# Refining a nanobody against a bacterial Ig-like domain-containing protein

The target, a bacterial Ig-like domain-containing protein from unclassified Elusimicrobiota (possibly one domain of it): MKSVVKNAFDSLKIKPVAPVRPIVDFPVQNETIYSSHYTIRVSASEKAESVDVSIDQGTWQACRKSEGFWWYDWSGFDNGEHEVTARTPGKGGRYLVATPVEFMVERPN

The starting binder, a 125-residue nanobody: AVQLQASGGGFVQPGGSLRLSCAASGFTFDDYTMGWFRQAPGKEREFVSAIIWIFGKTYYADSVKGRFTISRDNSKNTVYLQMNSLRAEDTATYYCAAKDIGYPGLYKEEAYEYWGQGTQVTVSS

In silico complex, binder last:
Amino acid sequence: MKSVVKNAFDSLKIKPVAPVRPIVDFPVQNETIYSSHYTIRVSASEKAESVDVSIDQGTWQACRKSEGFWWYDWSGFDNGEHEVTARTPGKGGRYLVATPVEFMVERPN
Amino acid sequence: AVQLQASGGGFVQPGGSLRLSCAASGFTFDDYTMGWFRQAPGKEREFVSAIIWIFGKTYYADSVKGRFTISRDNSKNTVYLQMNSLRAEDTATYYCAAKDIGYPGLYKEEAYEYWGQGTQVTVSS
Repeated sequence: MKSVVKNAFDSLKIKPVAPVRPIVDFPVQNETIYSSHYTIRVSASEKAESVDVSIDQGTWQACRKSEGFWWYDWSGFDNGEHEVTARTPGKGGRYLVATPVEFMVERPN
Repeated sequence: AVQLQASGGGFVQPGGSLRLSCAASGFTFDDYTMGWFRQAPGKEREFVSAIIWIFGKTYYADSVKGRFTISRDNSKNTVYLQMNSLRAEDTATYYCAAKDIGYPGLYKEEAYEYWGQGTQVTVSS
């Protein structure tokens, strides 16, 4: 007779679903960008109606949705250290915000 | 109601240290960036440091990098500013403030919606 008692790790792992914060997929932390144009990719909840990015704590810029991801085409940036974060609308007029990602730009002359 | 109370100011000699505290109540810290600003007599208020509470990510004005450290204590709902190697130009009234995490302008005082009363820091020989 096959045992009907399953391993506790396999059959009883019930976790509450945590709120999904957006995640900046690209750039990755500490990436160095060598180009003059770059496309930022953000993952967000399937329920997200919009995603914005902020570069260097600046104004929020809307992403376009395509292929199950959110994208922002970024150009006109200076060499040096940068950061990017993302947000999606949350409950009560507030936003869910991604962990900021730090990266470098080293464009050729 | 959000309330912020800054404390820990005082008189100190150049090269000395002080720790400022900002006790906060009436809101969920995970939704805020906590900041320190300062204003010297006859000057405009300027950014000093900030921490994004939920992530613990810190930001500093260039003039204080390496000397000041912002930190948080979740159990006490308190933000700290450890000020080391103090200089005469650090003399100012120091204010703590809170900015909605989803609102832009971390370095700009206009972006901060809640403000504590200031605490005076005086650095003099």

All structures and binding effects here come from computation, not measurement. Numbering runs sequentially along each chain rather than following an antibody scheme.

The site spans strands and loops. From the binder's CDR2 loop, Phe55 rests on target residues Val97 through Pro100, Lys57 pairs with target Glu102, and Tyr59 hydrogen-bonds to target Gln57 and Glu83. Binder Asp31 (CDR1) and Asp100 (CDR3) pair with target Arg94, while other CDR3 residues meet target Gln57, Trp60, Arg87 and Val97.

Each variant is compared with its parent, the best design so far.

## I54V

Think of I54V as a neutral change for predicted binding. In CDR2, Ile54 grazes target Arg21, and the smaller valine packs against it without evident benefit. The parent stays.

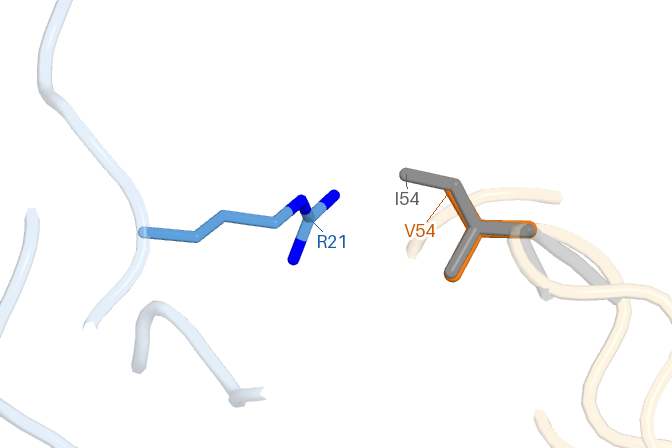
I54V beside target Arg21, with the old side chain gray, the new one orange and the target blue. Only one of the repeated predictions is pictured each time, with dashes for its possible hydrogen bonds; the text goes by what most predictions agree on, which may be fewer bonds.

## F29N and I52L

The F29N and I52L variant is classed as affinity-enhancing in the prediction and becomes the parent. In CDR2, Ile52 only brushes target Gln57 and Pro100, whereas leucine, branching farther from the backbone, settles against Pro100. Neither residue at CDR1 position 29 makes steady contact here.

Binder Lys57 gains a salt bridge to target Glu83, and binder Tyr103 engages target Gly93 and Tyr95, while binder Tyr107 leaves target Gln57. Either change could account for the gain.

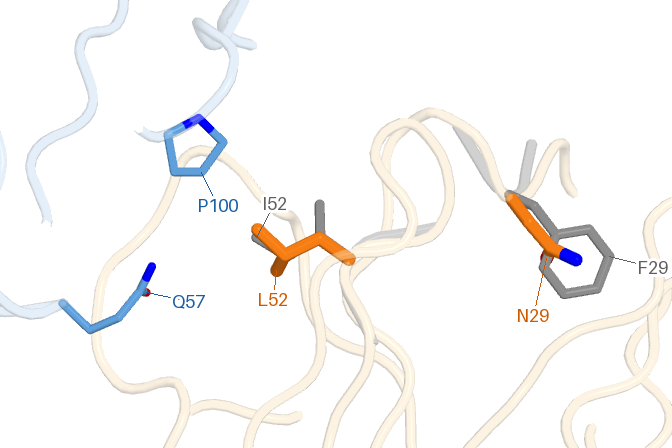
I52L and F29N, with target Gln57 and Pro100.

## G102S and Y103T

The predicted outcome of G102S with Y103T is a more stable complex, so both carry forward. In CDR3, Ser102 keeps glycine's backbone hydrogen bond to target Trp60 but not the one to Arg87. Threonine gives up tyrosine's packing on target Tyr95 and its bond to the Gly93 backbone.

Meanwhile, binder Asp31 pairs with target Arg21, and binder Tyr107 returns to target Gln57. The benefit may therefore be indirect, arising from how the loops sit.

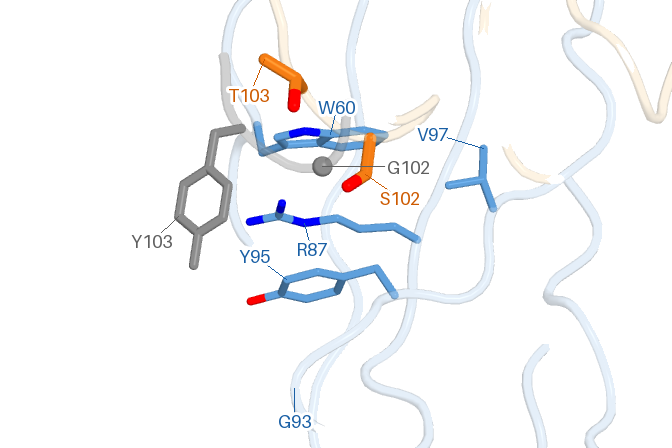
G102S and Y103T, with target Trp60, Arg87, Gly93 and Tyr95.

## D30E and F55M

When you put D30E and F55M into the binder, predicted affinity falls sharply. Binder position 30 has no steady contact either way. Methionine retains target Ala98 and Thr99 but misses Val97 and Pro100, and binder Lys57, Tyr59 and Asp100 each lose a polar contact. A flexible chain may cover this patch less well than a flat ring, though D30E could contribute. Neither is kept.

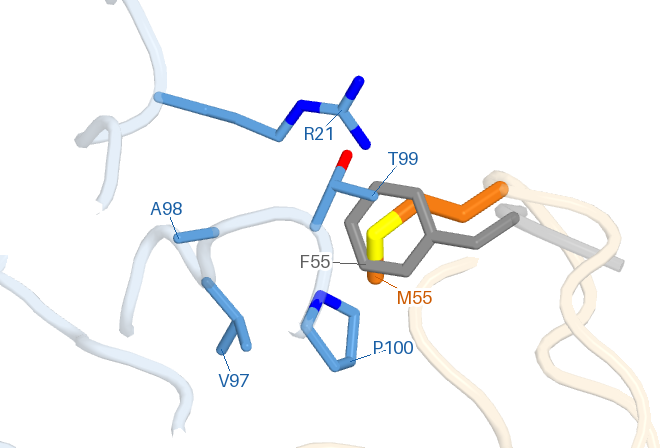
F55M, with target Arg21 and Val97 through Pro100.

## N29S and S102G

Engineered into the parent, N29S and S102G loosen modelled binding and are dropped. Binder Asn29 now hydrogen-bonds to target Arg94, as does its serine replacement. Glycine keeps the backbone bond to target Trp60 and regains Arg87. These contacts do not explain the loss, although glycine might make CDR3 too flexible.

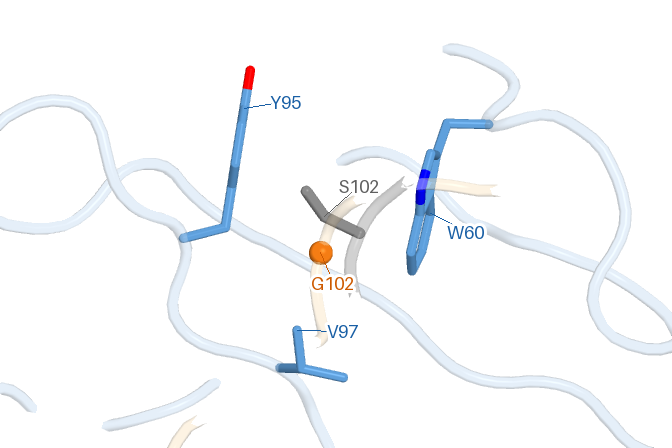
S102G, with target Trp60, Tyr95 and Val97.

## N29R and L106I

With N29R and L106I, binding is expected to be compromised, so the parent stands. Arginine loses asparagine's hydrogen bond to target Arg94, perhaps through like-charge repulsion, and binder Asp31 switches from target Arg21 to Arg94. In CDR3, isoleucine packs against target Gln57 just as leucine does. The contacts point toward N29R without isolating it.

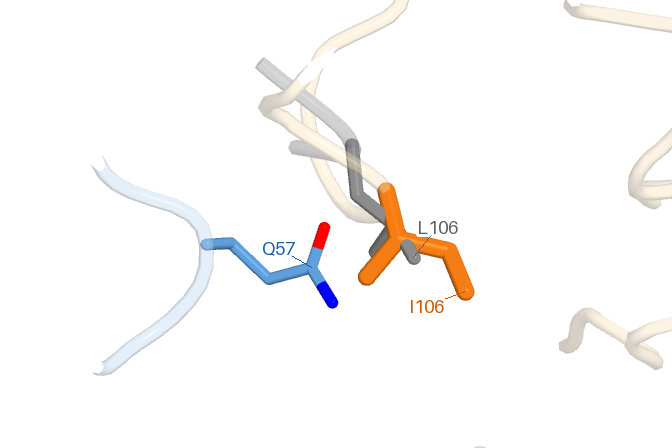
L106I beside target Gln57.

## Y59E and S102G

Think of Y59E with S102G as a large downgrade to predicted binding, and one that is discarded. The variant cannot be placed reliably on the target, so its contacts are unknown. The parent's Tyr59 packs against and hydrogen-bonds to target Gln57 and Glu83. Glutamate would remove that ring and plausibly repel Glu83, while glycine may add its own cost.

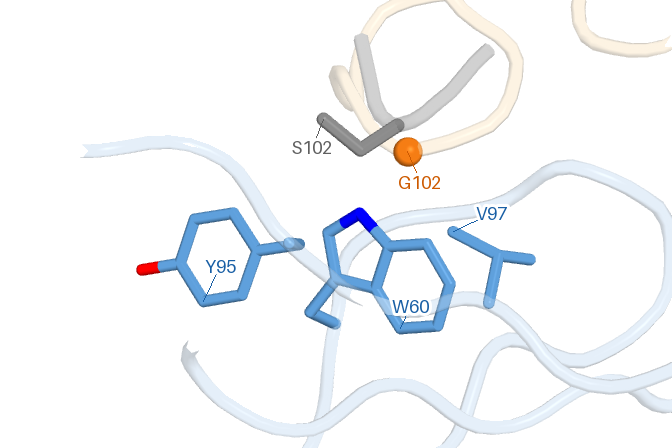
S102G, shown with target Trp60, Tyr95 and Val97.

## Y59R and S102N

The prediction classes Y59R with S102N as strongly affinity-reducing, and neither is kept. Arginine trades tyrosine's contacts for salt bridges with target Glu83 and Glu102, while binder Lys57 loses its bridge to Glu83. Asparagine keeps the backbone bond to target Trp60, bonds to Arg87 and packs against Tyr95. Attractive as these contacts look, they may not repay the loss of the ring.

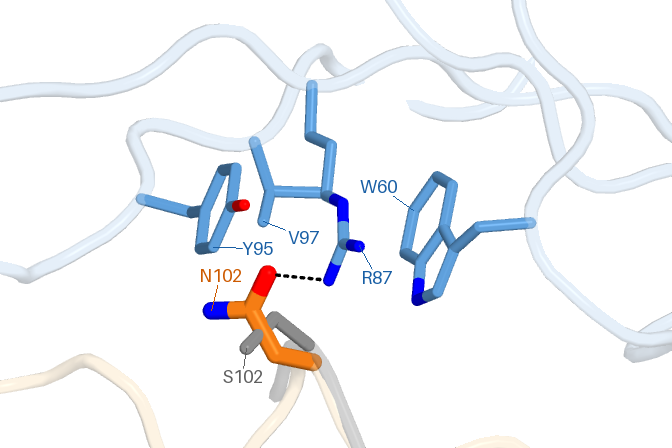
S102N, with target Trp60, Arg87, Tyr95 and Val97.

## I101Y

The computed outcome of I101Y is a much less stable complex, so isoleucine stays. Tyrosine preserves this CDR3 position's packing on target Val97 and adds packing and a hydrogen bond with Thr85, but binder Tyr107 loses target Gln57. The larger ring probably disturbs the loop's fit.

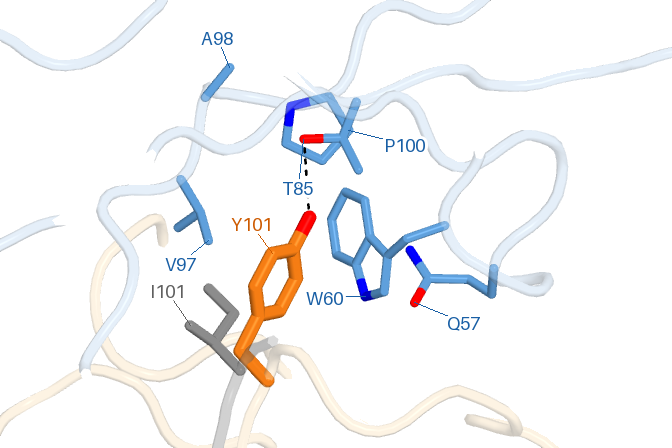
I101Y, with target Gln57, Trp60, Thr85 and Val97.

## F55Y

When you put F55Y into the binder, predicted affinity falls, so phenylalanine remains. Tyrosine hydrogen-bonds to the target backbone at Val97 and Thr99 but stops packing against Val97 and Pro100. Binder Lys57 also loses target Glu83, and binder Tyr59 its bond to target Gln57. Satisfying the added hydroxyl may pull the ring from its nonpolar seat.

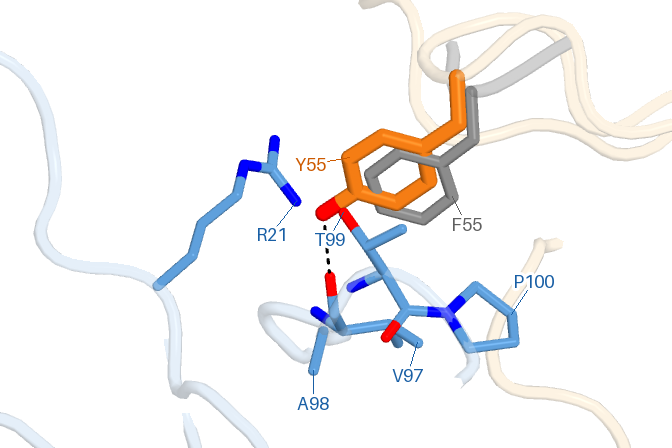
F55Y, with target Arg21 and Val97 through Pro100.

## L52V and F55I

Built into the parent, L52V and F55I greatly loosen modelled binding and are set aside. No dependable binding arrangement emerges. Both parent residues touch target Pro100, so shrinking them together may leave that patch poorly covered.

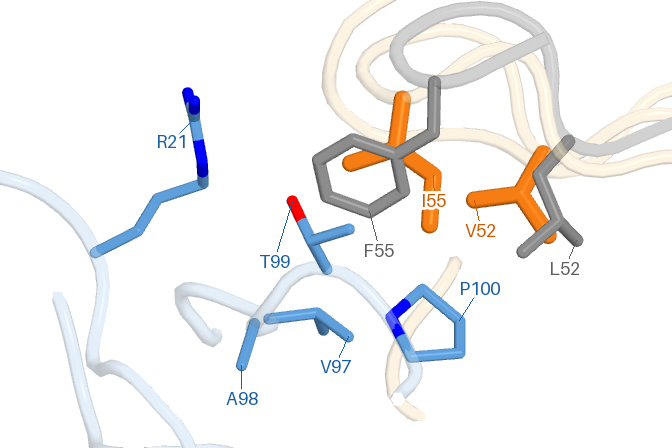
F55I and L52V, with target Arg21 and Val97 through Pro100.

## K99T

With K99T, binding is expected to improve, and this variant becomes the parent. Neither residue at this CDR3 position steadily touches the target. Farther along the loop, however, the backbones of Gly105 and Leu106 gain hydrogen bonds to target Gln57, while binder Tyr59 loses its own. Replacing a long, charged side chain with a compact one may let the loop settle more favorably.

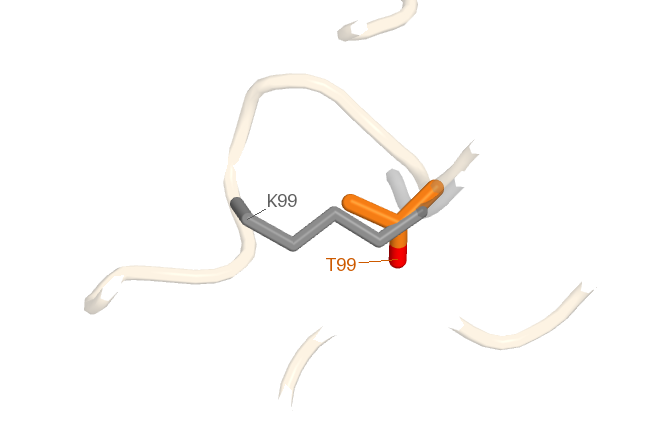
K99T, with no target residue near enough to draw.

## D31Y

Think of D31Y as a major downgrade to predicted binding. In CDR1, aspartate's salt bridge to target Arg21 becomes a hydrogen bond from tyrosine, and binder Ser102 gains packing on target Tyr95. Lost charge, added bulk or both probably outweigh that gain. Aspartate stays.

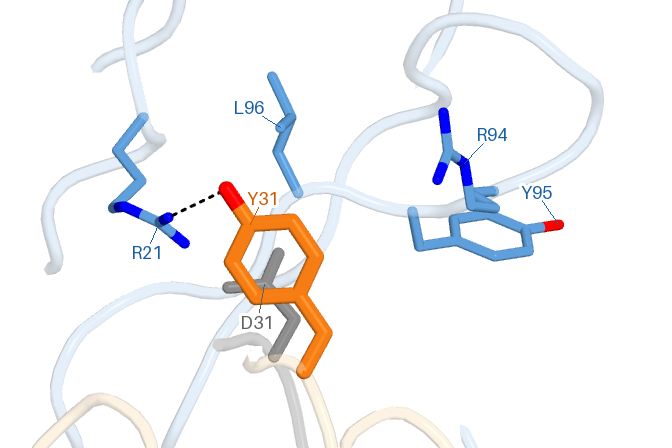
D31Y, with target Arg21, Arg94, Tyr95 and Leu96.

## S102E and Y107V

The S102E and Y107V variant is predicted to be affinity-reducing and is dropped. Glutamate retains the backbone bond to target Trp60, adding a salt bridge with Arg87 and packing on Tyr95. Valine loses tyrosine's contact with target Gln57. That lost CDR3 packing may dominate, but the two effects cannot be separated.

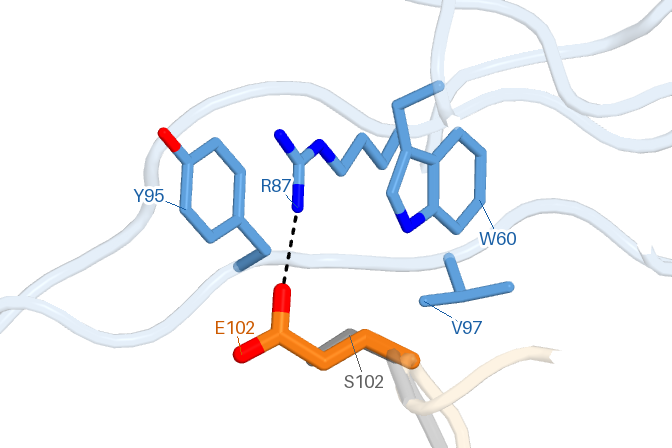
S102E, with target Trp60, Arg87, Tyr95 and Val97.

## Y59L

The modelled outcome of Y59L is a greatly destabilized complex, so tyrosine remains. Leucine only skims target Gln57 and Glu83, losing the hydrogen bond and packing with Glu83. This single change suggests that nonpolar bulk is not enough here.

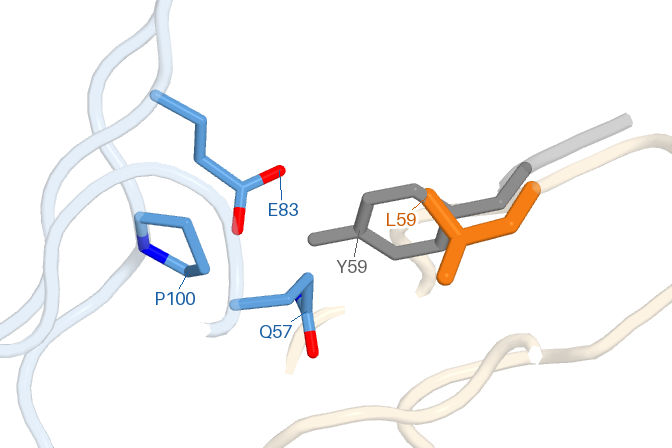
Y59L, with target Gln57, Glu83 and Pro100.

## Y59H and I101V

When you introduce Y59H and I101V, predicted affinity falls, and the parent stands. Histidine still packs against and hydrogen-bonds to target Glu83, and valine still meets target Val97. The contacts offer no clear explanation, though smaller side chains may fit less snugly.

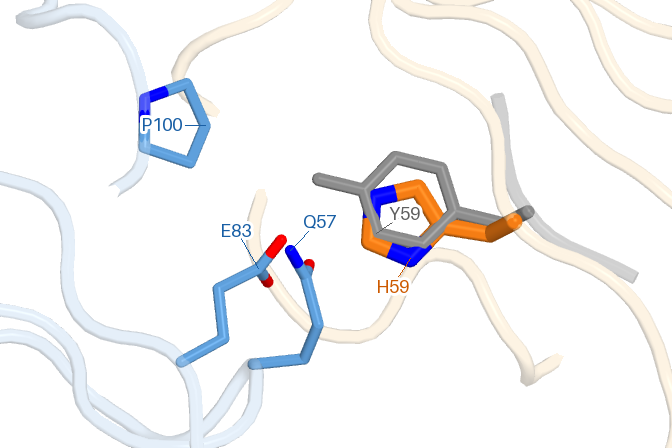
Y59H, with target Gln57, Glu83 and Pro100.

## N29S and I101L

Engineered into the parent, N29S and I101L roughly preserve predicted binding and are not adopted. Serine loses asparagine's bond to target Arg94, while leucine maintains packing on target Val97. Both seem tolerated, unless their effects cancel, which hints that S102G caused the earlier loss alongside N29S.

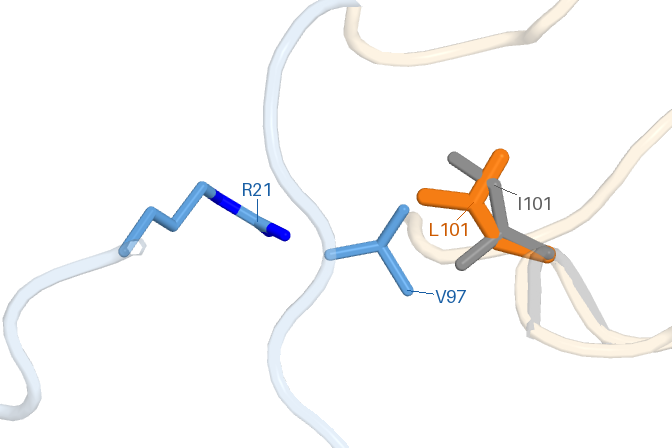
I101L, with target Arg21 and Val97.

## The resulting design

The best design carries F29N, I52L, K99T, G102S and Y103T: AVQLQASGGGFVQPGGSLRLSCAASGFTNDDYTMGWFRQAPGKEREFVSAILWIFGKTYYADSVKGRFTISRDNSKNTVYLQMNSLRAEDTATYYCAATDISTPGLYKEEAYEYWGQGTQVTVSS

Its predicted binding is far better than the starting nanobody's, and its interface is modelled with confidence.

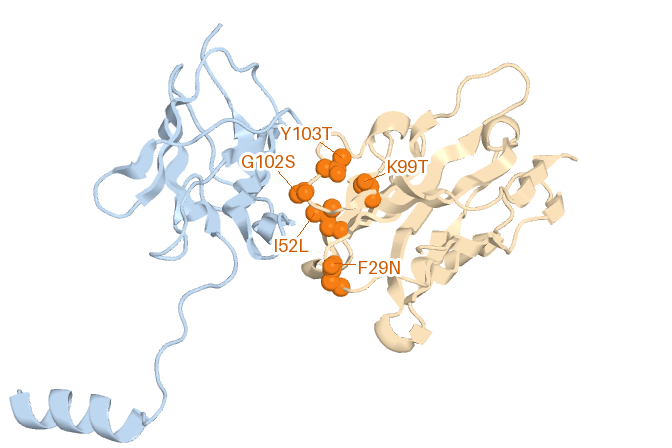
The final complex, with the target pale blue, the binder pale orange and the changed side chains as orange spheres.

## What this target wants from a binder

In CDR2, the predictions favor nonpolar Leu52 and Phe55 around target Pro100, positive Lys57 between target Glu83 and Glu102, and a hydrogen-bonding ring, Tyr59, against target Glu83. They also favor acidic binder residues Asp31 and Asp100 opposite target Arg21 and Arg94, respectively.

In CDR3, they favor isoleucine, or perhaps leucine, at 101 against target Val97, Ser102 and Pro104 beside target Trp60, and Gly105 through Tyr107 around target Gln57. Threonine at binder position 99 helps without steady contact of its own.

They disfavor tyrosine at binder positions 31, 55 and 101, and every tested variant that replaces binder Phe55 or Tyr59. Added hydrogen bonds or salt bridges are no assurance of better predicted binding, especially when they come at the expense of existing packing.